Mutations in a nanobody designed against a Methylophaga CZB domain

A single tyrosine stands out among the helical residues that form this site on the target, a CZB domain-containing protein from Methylophaga. The binder is a 119-residue nanobody. Every structure and every verdict on binding below comes from computation, and none from experiment.

Target sequence: MQKIILMASTASFLNTVKLDHAVWKNQIYAAIDTENYQFSVNDHTQCRLGEWYYRGAGASEYVALNNFKAIEKPHEQVHVSGKAAIQAAANGDKAETLNMLSAMEHASIQVVSAIDDLLDEYFNQLHRYSK

Starting nanobody: QVQLVESGGGLVQAGGSLRLSCAASGSISSILQMGWYRQAPGKQRELVAAIVGPDNTGYADSVKGRFTISRDNAKNTVYLQMNSLKPGDTAVYYCNLLNHEGSRTGDYWGQGTQVTVSS

Computed backbone of the complex, before any changes:
Amino acid sequence: MQKIILMASTASFLNTVKLDHAVWKNQIYAAIDTENYQFSVNDHTQCRLGEWYYRGAGASEYVALNNFKAIEKPHEQVHVSGKAAIQAAANGDKAETLNMLSAMEHASIQVVSAIDDLLDEYFNQLHRYSK
Amino acid sequence: QVQLVESGGGLVQAGGSLRLSCAASGSISSILQMGWYRQAPGKQRELVAAIVGPDNTGYADSVKGRFTISRDNAKNTVYLQMNSLKPGDTAVYYCNLLNHEGSRTGDYWGQGTQVTVSS
């Protein structure tokens, strides 16, 4: 079986998830800018990364890797903080809106780092295993 | 990969002004946030002002109307203009930059610059 093709497919998928989260974050900014406070965004279990993580190949292929486990908390924080930013903006709390947007962006960086570390860890395991 | 150098701190009398600068150097491609935090002795670090995402500028309630954040994208530099300073503004001020570069990302902090406001 072609483990290298599975790895390349997973790497391609995980890199496109970064675009999904960029689009998701832009929806948060747009909702605040247009004062659309009833706008509903998905939570971290409902996006493509969440589907992969909890119910897809992530859960079956990568669950034992440390960097897989490292994705969950910051990923949840992106979605929680973004939703909280809309709520704070709806309440007219500009300082809390800033805090939640900043928390969202800090968590977003951590998700990207955990994904990159996971891909490196898995690649190193394949290299070591194939020796 | 990114270095931040703060400047512009110092001692100033209440009611005075200071302008902080934070110059970023290194591998900078996509800036997700540039901002200023402060930490007074015995207190938690707090977000003071930031430019977040495309152009969301925001301020802590304690500094709104007195502080103005701005940036010079050509120099990768963020500024904090601090007017009508109060003794309660005394803290170490830290610059923060969130940077995205391809598959690399970073949460970078300056060394901090002391601001002391005397009565």
């Amino acid at each position: 079986m072609q483990k290298i093709i599975l790895m390349a497919s997973t790497a391609s998928f995980l890199n496109t998830v970064k675009l999904d989260h960029a689009v998701w974050k832009n929806q948060i900014y747009a909702a605040i800018d247009t004062e659309n406070y009833q706008f509903s965004v998905n939570d971290h279990t409902q996006c493509r990364l969440g589907e992969w993580y909890y119910r897809g190949a992530g859960a079956s292929e990568y669950v034992a890797l440390n960097n897989f486990k490292a994705i969950e908390k910051p990923h949840e924080q992106v979605h929680v903080s973004g939703k909280a930013a809309i709520q704070a903006a709806a309440n007219g709390d500009k300082a809390e809106t800033l805090n939640m947007l900043s928390a969202m962006e800090h968590a977003s960086i951590q998700v990207v780092s955990a994904i990159d570390d996971l891909l490196d860890e898995y690649f190193n395991q394949l290299h070591r295993y194939s020796k | 990969q990114v270095q931040l150098v703060e400047s512009g701190g110092g001692l100033v009398q209440a009611g005075g002004s200071l302008r902080l600068s934070c110059a970023a150097s290194g591998s900078i491609s996509s800036i997700l946030q540039m901002g200023w935090y402060r930490q007074a002795p015995g207190k938690q670090r707090e977000l003071v002002a930031a430019i977040v995402g495309p152009d969301n500028t925001g301020y802590a309630d304690s500094v709104k109307g007195r502080f103005t954040i701005s940036r010079d994208n050509a120099k990768n530099t963020v500024y904090l203009q601090m007017n009508s300073l109060k003794p309660g503004d005394t803290a170490v001020y830290y610059c923060n930059l969130l940077n995205h570069e391809g598959s690399r990302t970073g949460d970078y902090w300056g060394q901090g610059t002391q601001v002391t406001v005397s009565s």

Residues are numbered sequentially along each chain, without an antibody numbering scheme. In the starting model, binder V52 and P54 rest on that tyrosine, target Y29, and binder V52 and N56 meet target L101. Binder Q33 and Y37 hydrogen-bond to target S102, while binder L32 and T105 lie against target I109. Each variant is made from the parent, the best design so far, and compared with it. All mutations are in the binder.

Y59F/T105I is predicted to destabilize the complex severely. In the parent, Y59 of CDR2 only grazes target A95 and L98, while T105 of CDR3 sits against target I109 and V112. Both mutations remove a hydroxyl. Isoleucine might seem suited to those hydrophobic neighbors, but the variant has no reliable docked model, so its contacts are unknown. The starting design remains the parent.

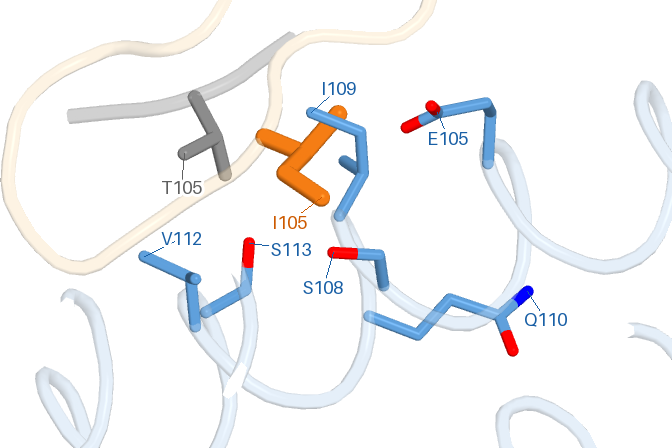
T105I laid onto the parent's pose near target I109 and V112, with the old side chain gray, the new one orange and target residues blue. Each close-up shows one of several predicted models, with close polar atoms joined by dashes; the description keeps to bonds found in a majority of the models.

G58V/G106A gives a large predicted loss. G58 in CDR2 brushes target L98, and G106 in CDR3 brushes target I109. Added side chains could in principle reach these residues, yet no dependable binding mode emerges. The glycines may be needed for backbone conformations or tight spaces that other residues tolerate poorly.

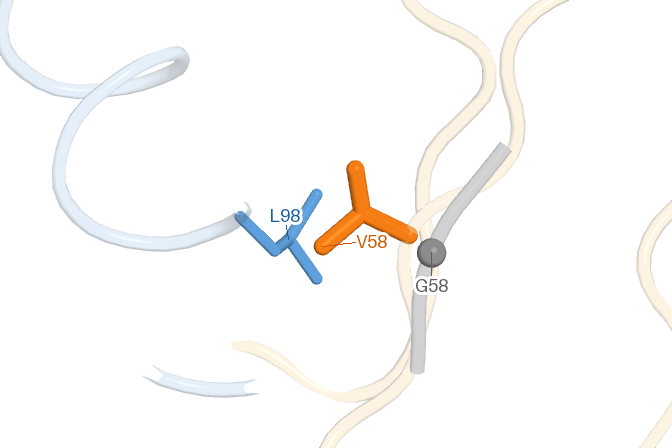
G58V overlaid on the parent's pose beside target L98.

G58D/Y59S scores far below the parent. These adjacent CDR2 positions make only light contact, G58 with target L98 and Y59 with target A95 and L98. The variant brings a charge toward this nonpolar surface and removes an aromatic ring. Either change could be costly, and the uncertain pose cannot separate them.

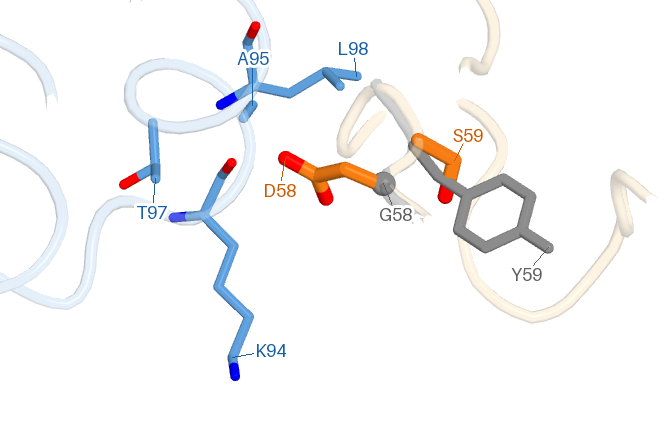
G58D/Y59S placed on the parent's pose, with target K94, A95, T97 and L98.

G58P/D107I is expected to hurt badly. Proline constrains the backbone next to target L98, and isoleucine removes a CDR3 charge that lies at the edge of target H106. The nanobody cannot be placed with confidence. Valine, aspartate and proline at position 58 all accompany large predicted losses, which suggests a need for glycine, although each comes with a second mutation.

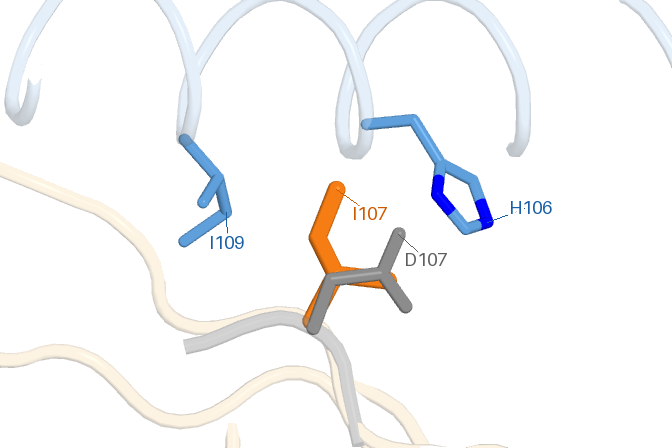
D107I superimposed on the parent's pose near target H106 and I109.

With L32S/S103R, the modelled interaction gets much weaker. L32 in CDR1 supplies a hydrophobic contact to target I109 that the small, polar serine is unlikely to replace. S103 in CDR3 skims target K18 and D116, so an arginine would face both a like and an opposite charge. No trustworthy pose shows which effect matters.

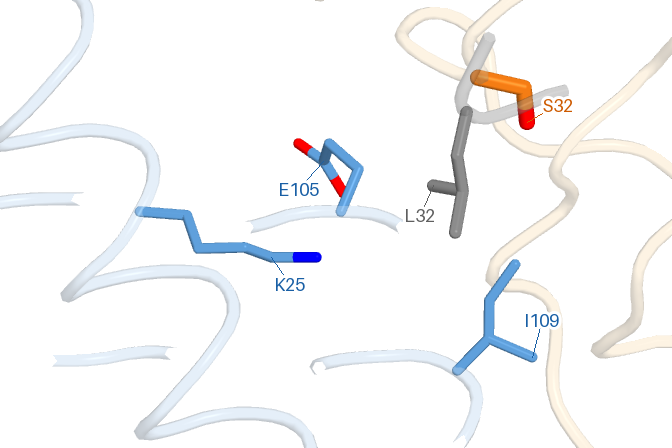
L32S with target K25, E105 and I109.

V52I/G102R brings a steep predicted loss. V52 in CDR2 fits against target Y29 and L101, where even one extra carbon might cause crowding. Binder G102 in CDR3 has no stable contact with the target, but arginine could change the shape of its loop. Both explanations are tentative, since the variant finds no clear docking position.

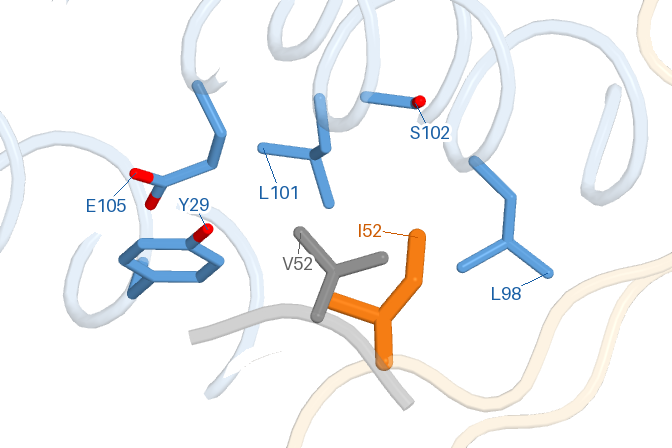
V52I among target Y29, L98, L101, S102 and E105.

G102S/S103T is predicted to destabilize the complex strongly. These are modest changes in CDR3, where binder G102 has no lasting target contact and S103 only approaches target K18 and D116. The variant nonetheless lacks a reliable pose. The contacts do not explain this, though reduced loop flexibility is a possibility.

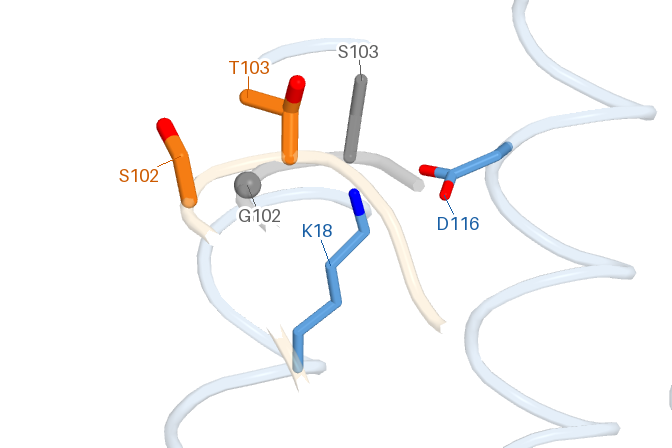
G102S/S103T with target K18 and D116.

L32M/S103Y also scores well below the parent. Methionine keeps position 32 hydrophobic but gives up the branched shape that meets target I109. Tyrosine puts a large ring where serine had just reached target K18 and D116. With no credible model of the complex, neither the altered shape nor the added bulk can be singled out.

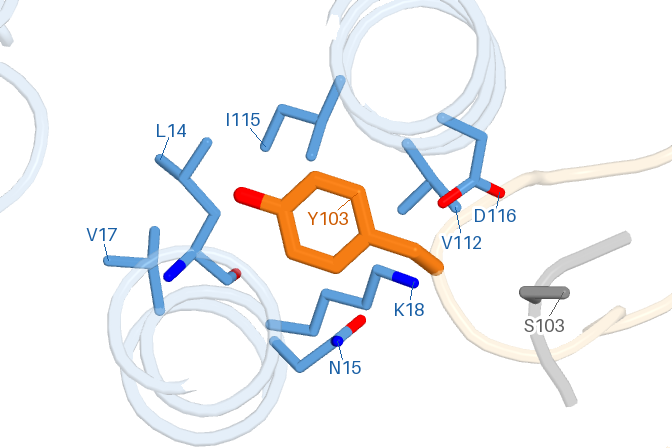
S103Y laid onto the parent's pose near target K18, V112, I115 and D116.

For Y59F/G102K, the predicted loss is large. Phenylalanine retains the ring that skirts target A95 and L98, while lysine adds a long, charged side chain at a CDR3 position without a steady partner. The docking is again unresolved. Arginine, serine and lysine at binder position 102 all accompany poor predictions, consistent with a structural role for that glycine.

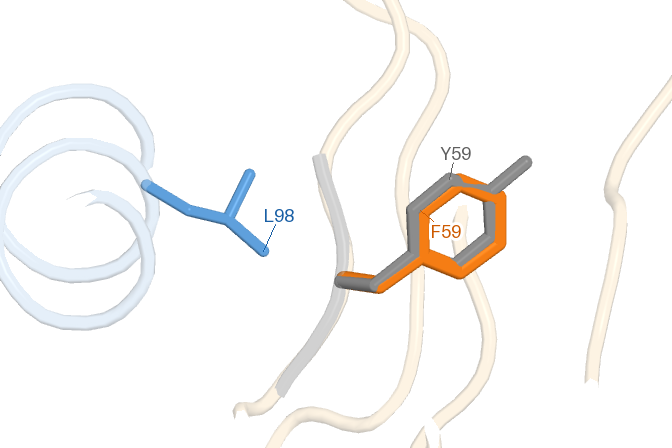
Y59F overlaid on the parent's pose next to target L98.

L32V/N96Q makes the modelled interaction far weaker. Valine shortens the side chain that rests on target I109, and glutamine lengthens one at the base of CDR3 that just reaches target H106. No well-defined pose results. Serine, methionine and valine all appear to be poor substitutes for binder L32, though none is tested alone.

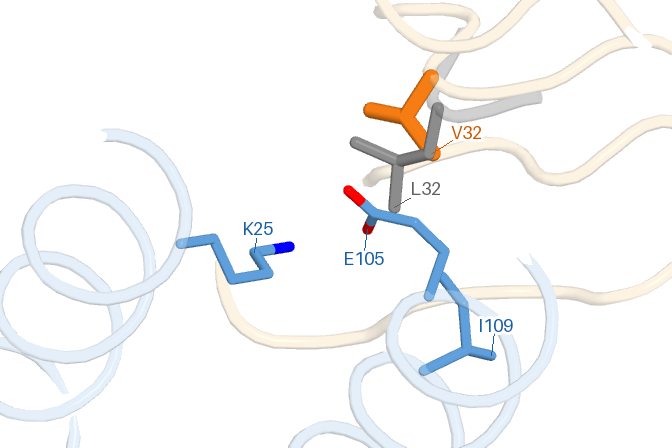
L32V beside target K25, E105 and I109.

L98K/G106M is expected to hurt substantially. Binder L98 in CDR3 lies against target E105 and H106. Lysine could in principle pair with the glutamate, but it would also bring a charge into a packed position. Methionine adds bulk where binder G106 had grazed target I109. The pose is too uncertain to support any new contact, and the starting design is still the parent.

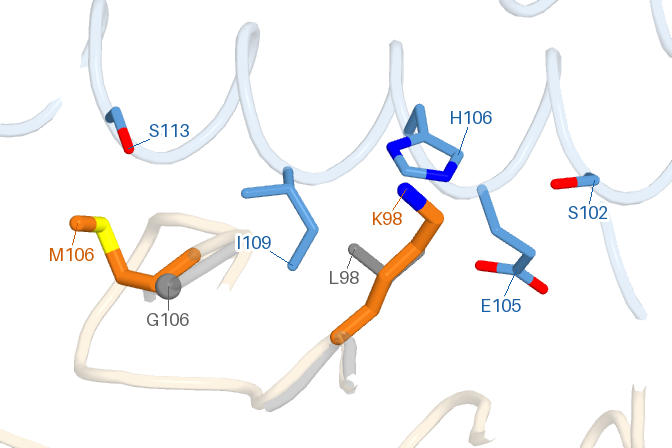
L98K/G106M placed on the parent's pose, with target S102, E105, H106 and I109.

N56F/H100N is predicted to stabilize the complex greatly. In CDR2, N56 meets only target L101, whereas F56 spreads across target T97, L98 and L101. Binder L32 also gains contact with target E105. Position 100 in CDR3 has no steady partner as either histidine or asparagine. An aromatic ring covering exposed leucines is the likeliest explanation, although H100N could contribute indirectly. This variant becomes the parent.

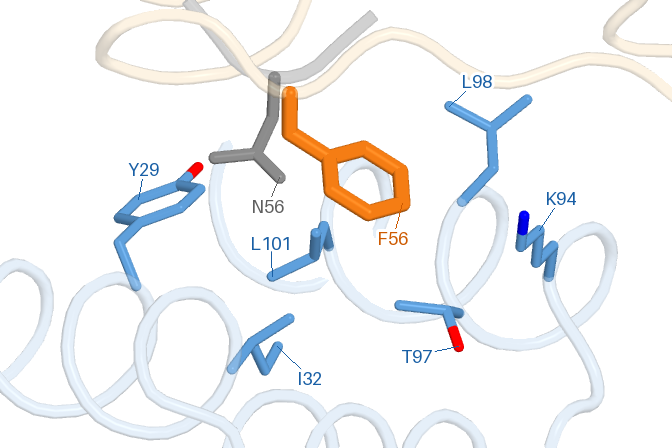
N56F with target Y29, I32, T97, L98 and L101.

G53T/S103D scores far below the new parent. The backbone of G53 in CDR2 hydrogen-bonds to target Y29, but T53 makes no steady contact. The pose shifts, and position 103 moves from grazing target V112 to lying against target L19. Binder T105 gains hydrogen bonds to target K25 and E105. These apparently fail to offset the contacts lost by binder L32, Q33 and P54 with target I109, S102 and Y29, respectively.

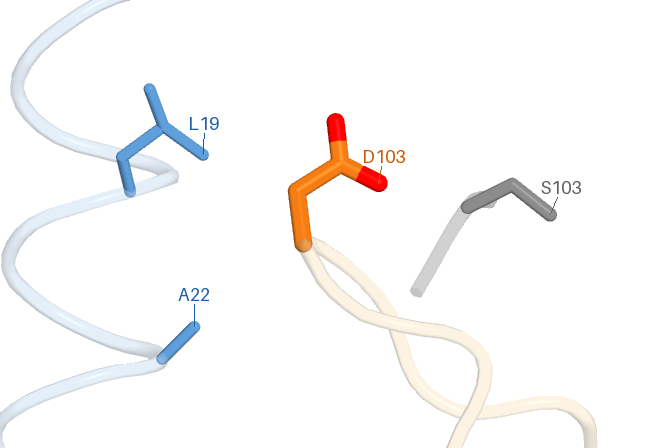
S103D near target L19 and A22, with the parent laid onto the new pose.

Q33H/F56N carries a heavy predicted loss. H33 in CDR1 keeps the hydrogen bond to target S102 and also packs against it. The restored N56, however, only brushes target Y29, leaving the contacts of F56 with target T97, L98 and L101 unreplaced. The pose moves, separating binder L32 from target E105 and breaking the bond from binder Y37 to target S102. Because N100 is still present, the result supports a role for F56, though Q33H may share the blame.

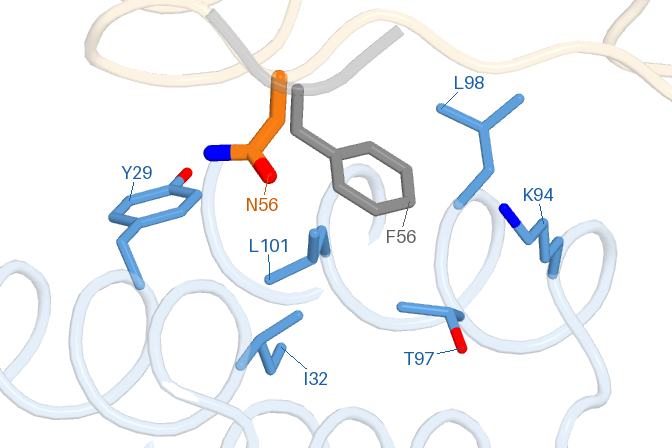
F56N with target Y29, T97, L98 and L101.

With G53L/Y59W, the modelled interaction weakens sharply. L53 barely reaches target Y29 and lacks the backbone hydrogen bond made by glycine. W59 touches target A95 and L98 as lightly as tyrosine does, so its larger ring adds no evident packing. Both threonine and leucine at position 53 accompany large predicted losses, suggesting that this CDR2 turn accommodates a side chain poorly.

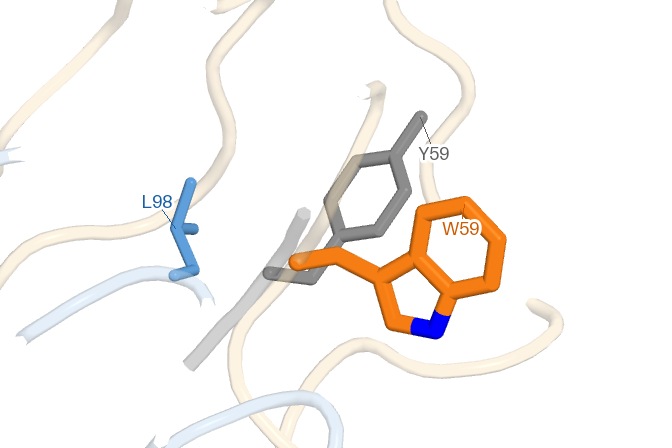
Y59W beside target L98.

S30T/Q33R is expected to help. Within CDR1, S30 has no steady contact, whereas T30 rests on target I109. R33 hydrogen-bonds to target N99, replacing the bond from Q33 to target S102. As the pose shifts, binder L32 moves from target I109 to H106, and framework L47 gains target K94 and A95. Binder Y37 and G53 lose their hydrogen bonds to target S102 and Y29, so neither bond appears indispensable. The added methyl group and the longer reach of arginine may both support the new arrangement. The pair is carried forward into the parent.

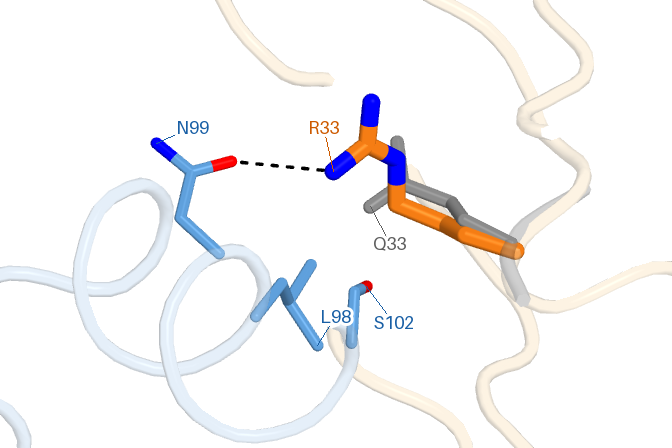
Q33R with target L98, N99 and S102, the parent laid onto the new pose.

R33I/S103P is predicted to destabilize the complex markedly. Isoleucine cannot supply the side-chain hydrogen bond that R33 makes to target N99. Proline stiffens CDR3 at a position that now lightly touches target H106 and Q110. Either change could disrupt the arrangement, and the variant has no dependable pose to distinguish them.

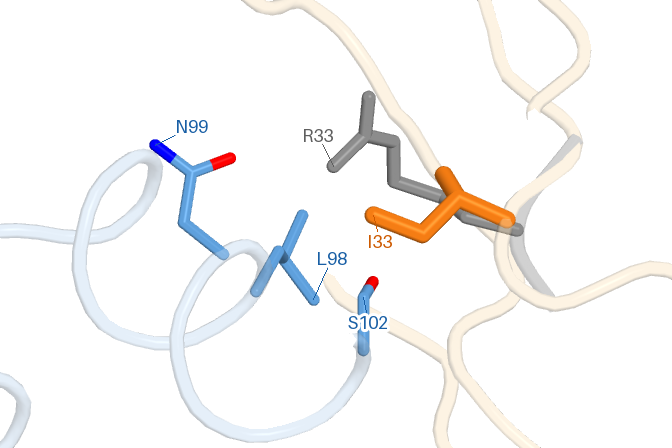
R33I overlaid on the parent's pose near target L98, N99 and S102.

P54M/Y59D scores about level with the parent. In this pose, P54 only skims target Y29 and E105, and M54 has no steady contact. Y59 grazes target K94, while D59 forms a backbone hydrogen bond with it. Both positions seem peripheral here, although opposing effects could cancel. The parent is retained.

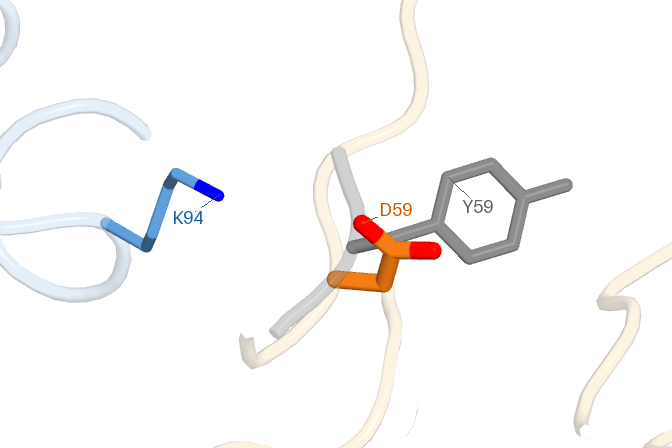
Y59D next to target K94.

The best design overall is S30T/Q33R/N56F/H100N. It scores far above the starting nanobody, and its interface is predicted with confidence.

Final nanobody: QVQLVESGGGLVQAGGSLRLSCAASGSISTILRMGWYRQAPGKQRELVAAIVGPDFTGYADSVKGRFTISRDNAKNTVYLQMNSLKPGDTAVYYCNLLNNEGSRTGDYWGQGTQVTVSS

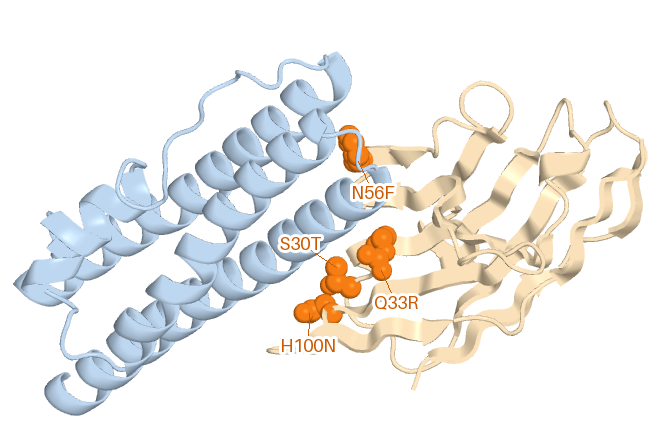
The final complex, with the target pale blue, the binder pale orange and side chains that differ from the start as orange spheres.

Against this target, the predictions favor hydrophobic cover over the patch around target Y29, L98 and L101. The best-supported choice is an aromatic side chain at binder position 56. In the final model, F56 contacts these residues as well as target I32 and D33, with the compact binder V52 alongside it on the leucines. Framework L47 extends the cover to target K94 and A95, and framework D61 forms a salt bridge with target K94.

In CDR1, the predictions favor a long hydrogen-bond donor at position 33 to reach target N99, together with threonine at position 30 against target I109. They also favor keeping leucine at position 32, where it meets target E105 and H106. CDR3 gathers around target H106, which hydrogen-bonds with binder N100 and makes backbone hydrogen bonds with binder G102 and R104. Binder T105 lies against the same histidine, and N100 also touches target I109.

The models argue against replacing binder glycines 53, 58, 102 and 106, altering S103, or putting a charge at binder position 98. Extra bulk at lightly touching positions shows no predicted benefit. Because every variant carries paired mutations, these preferences are inferences from the combinations tried, and actual binding remains untested.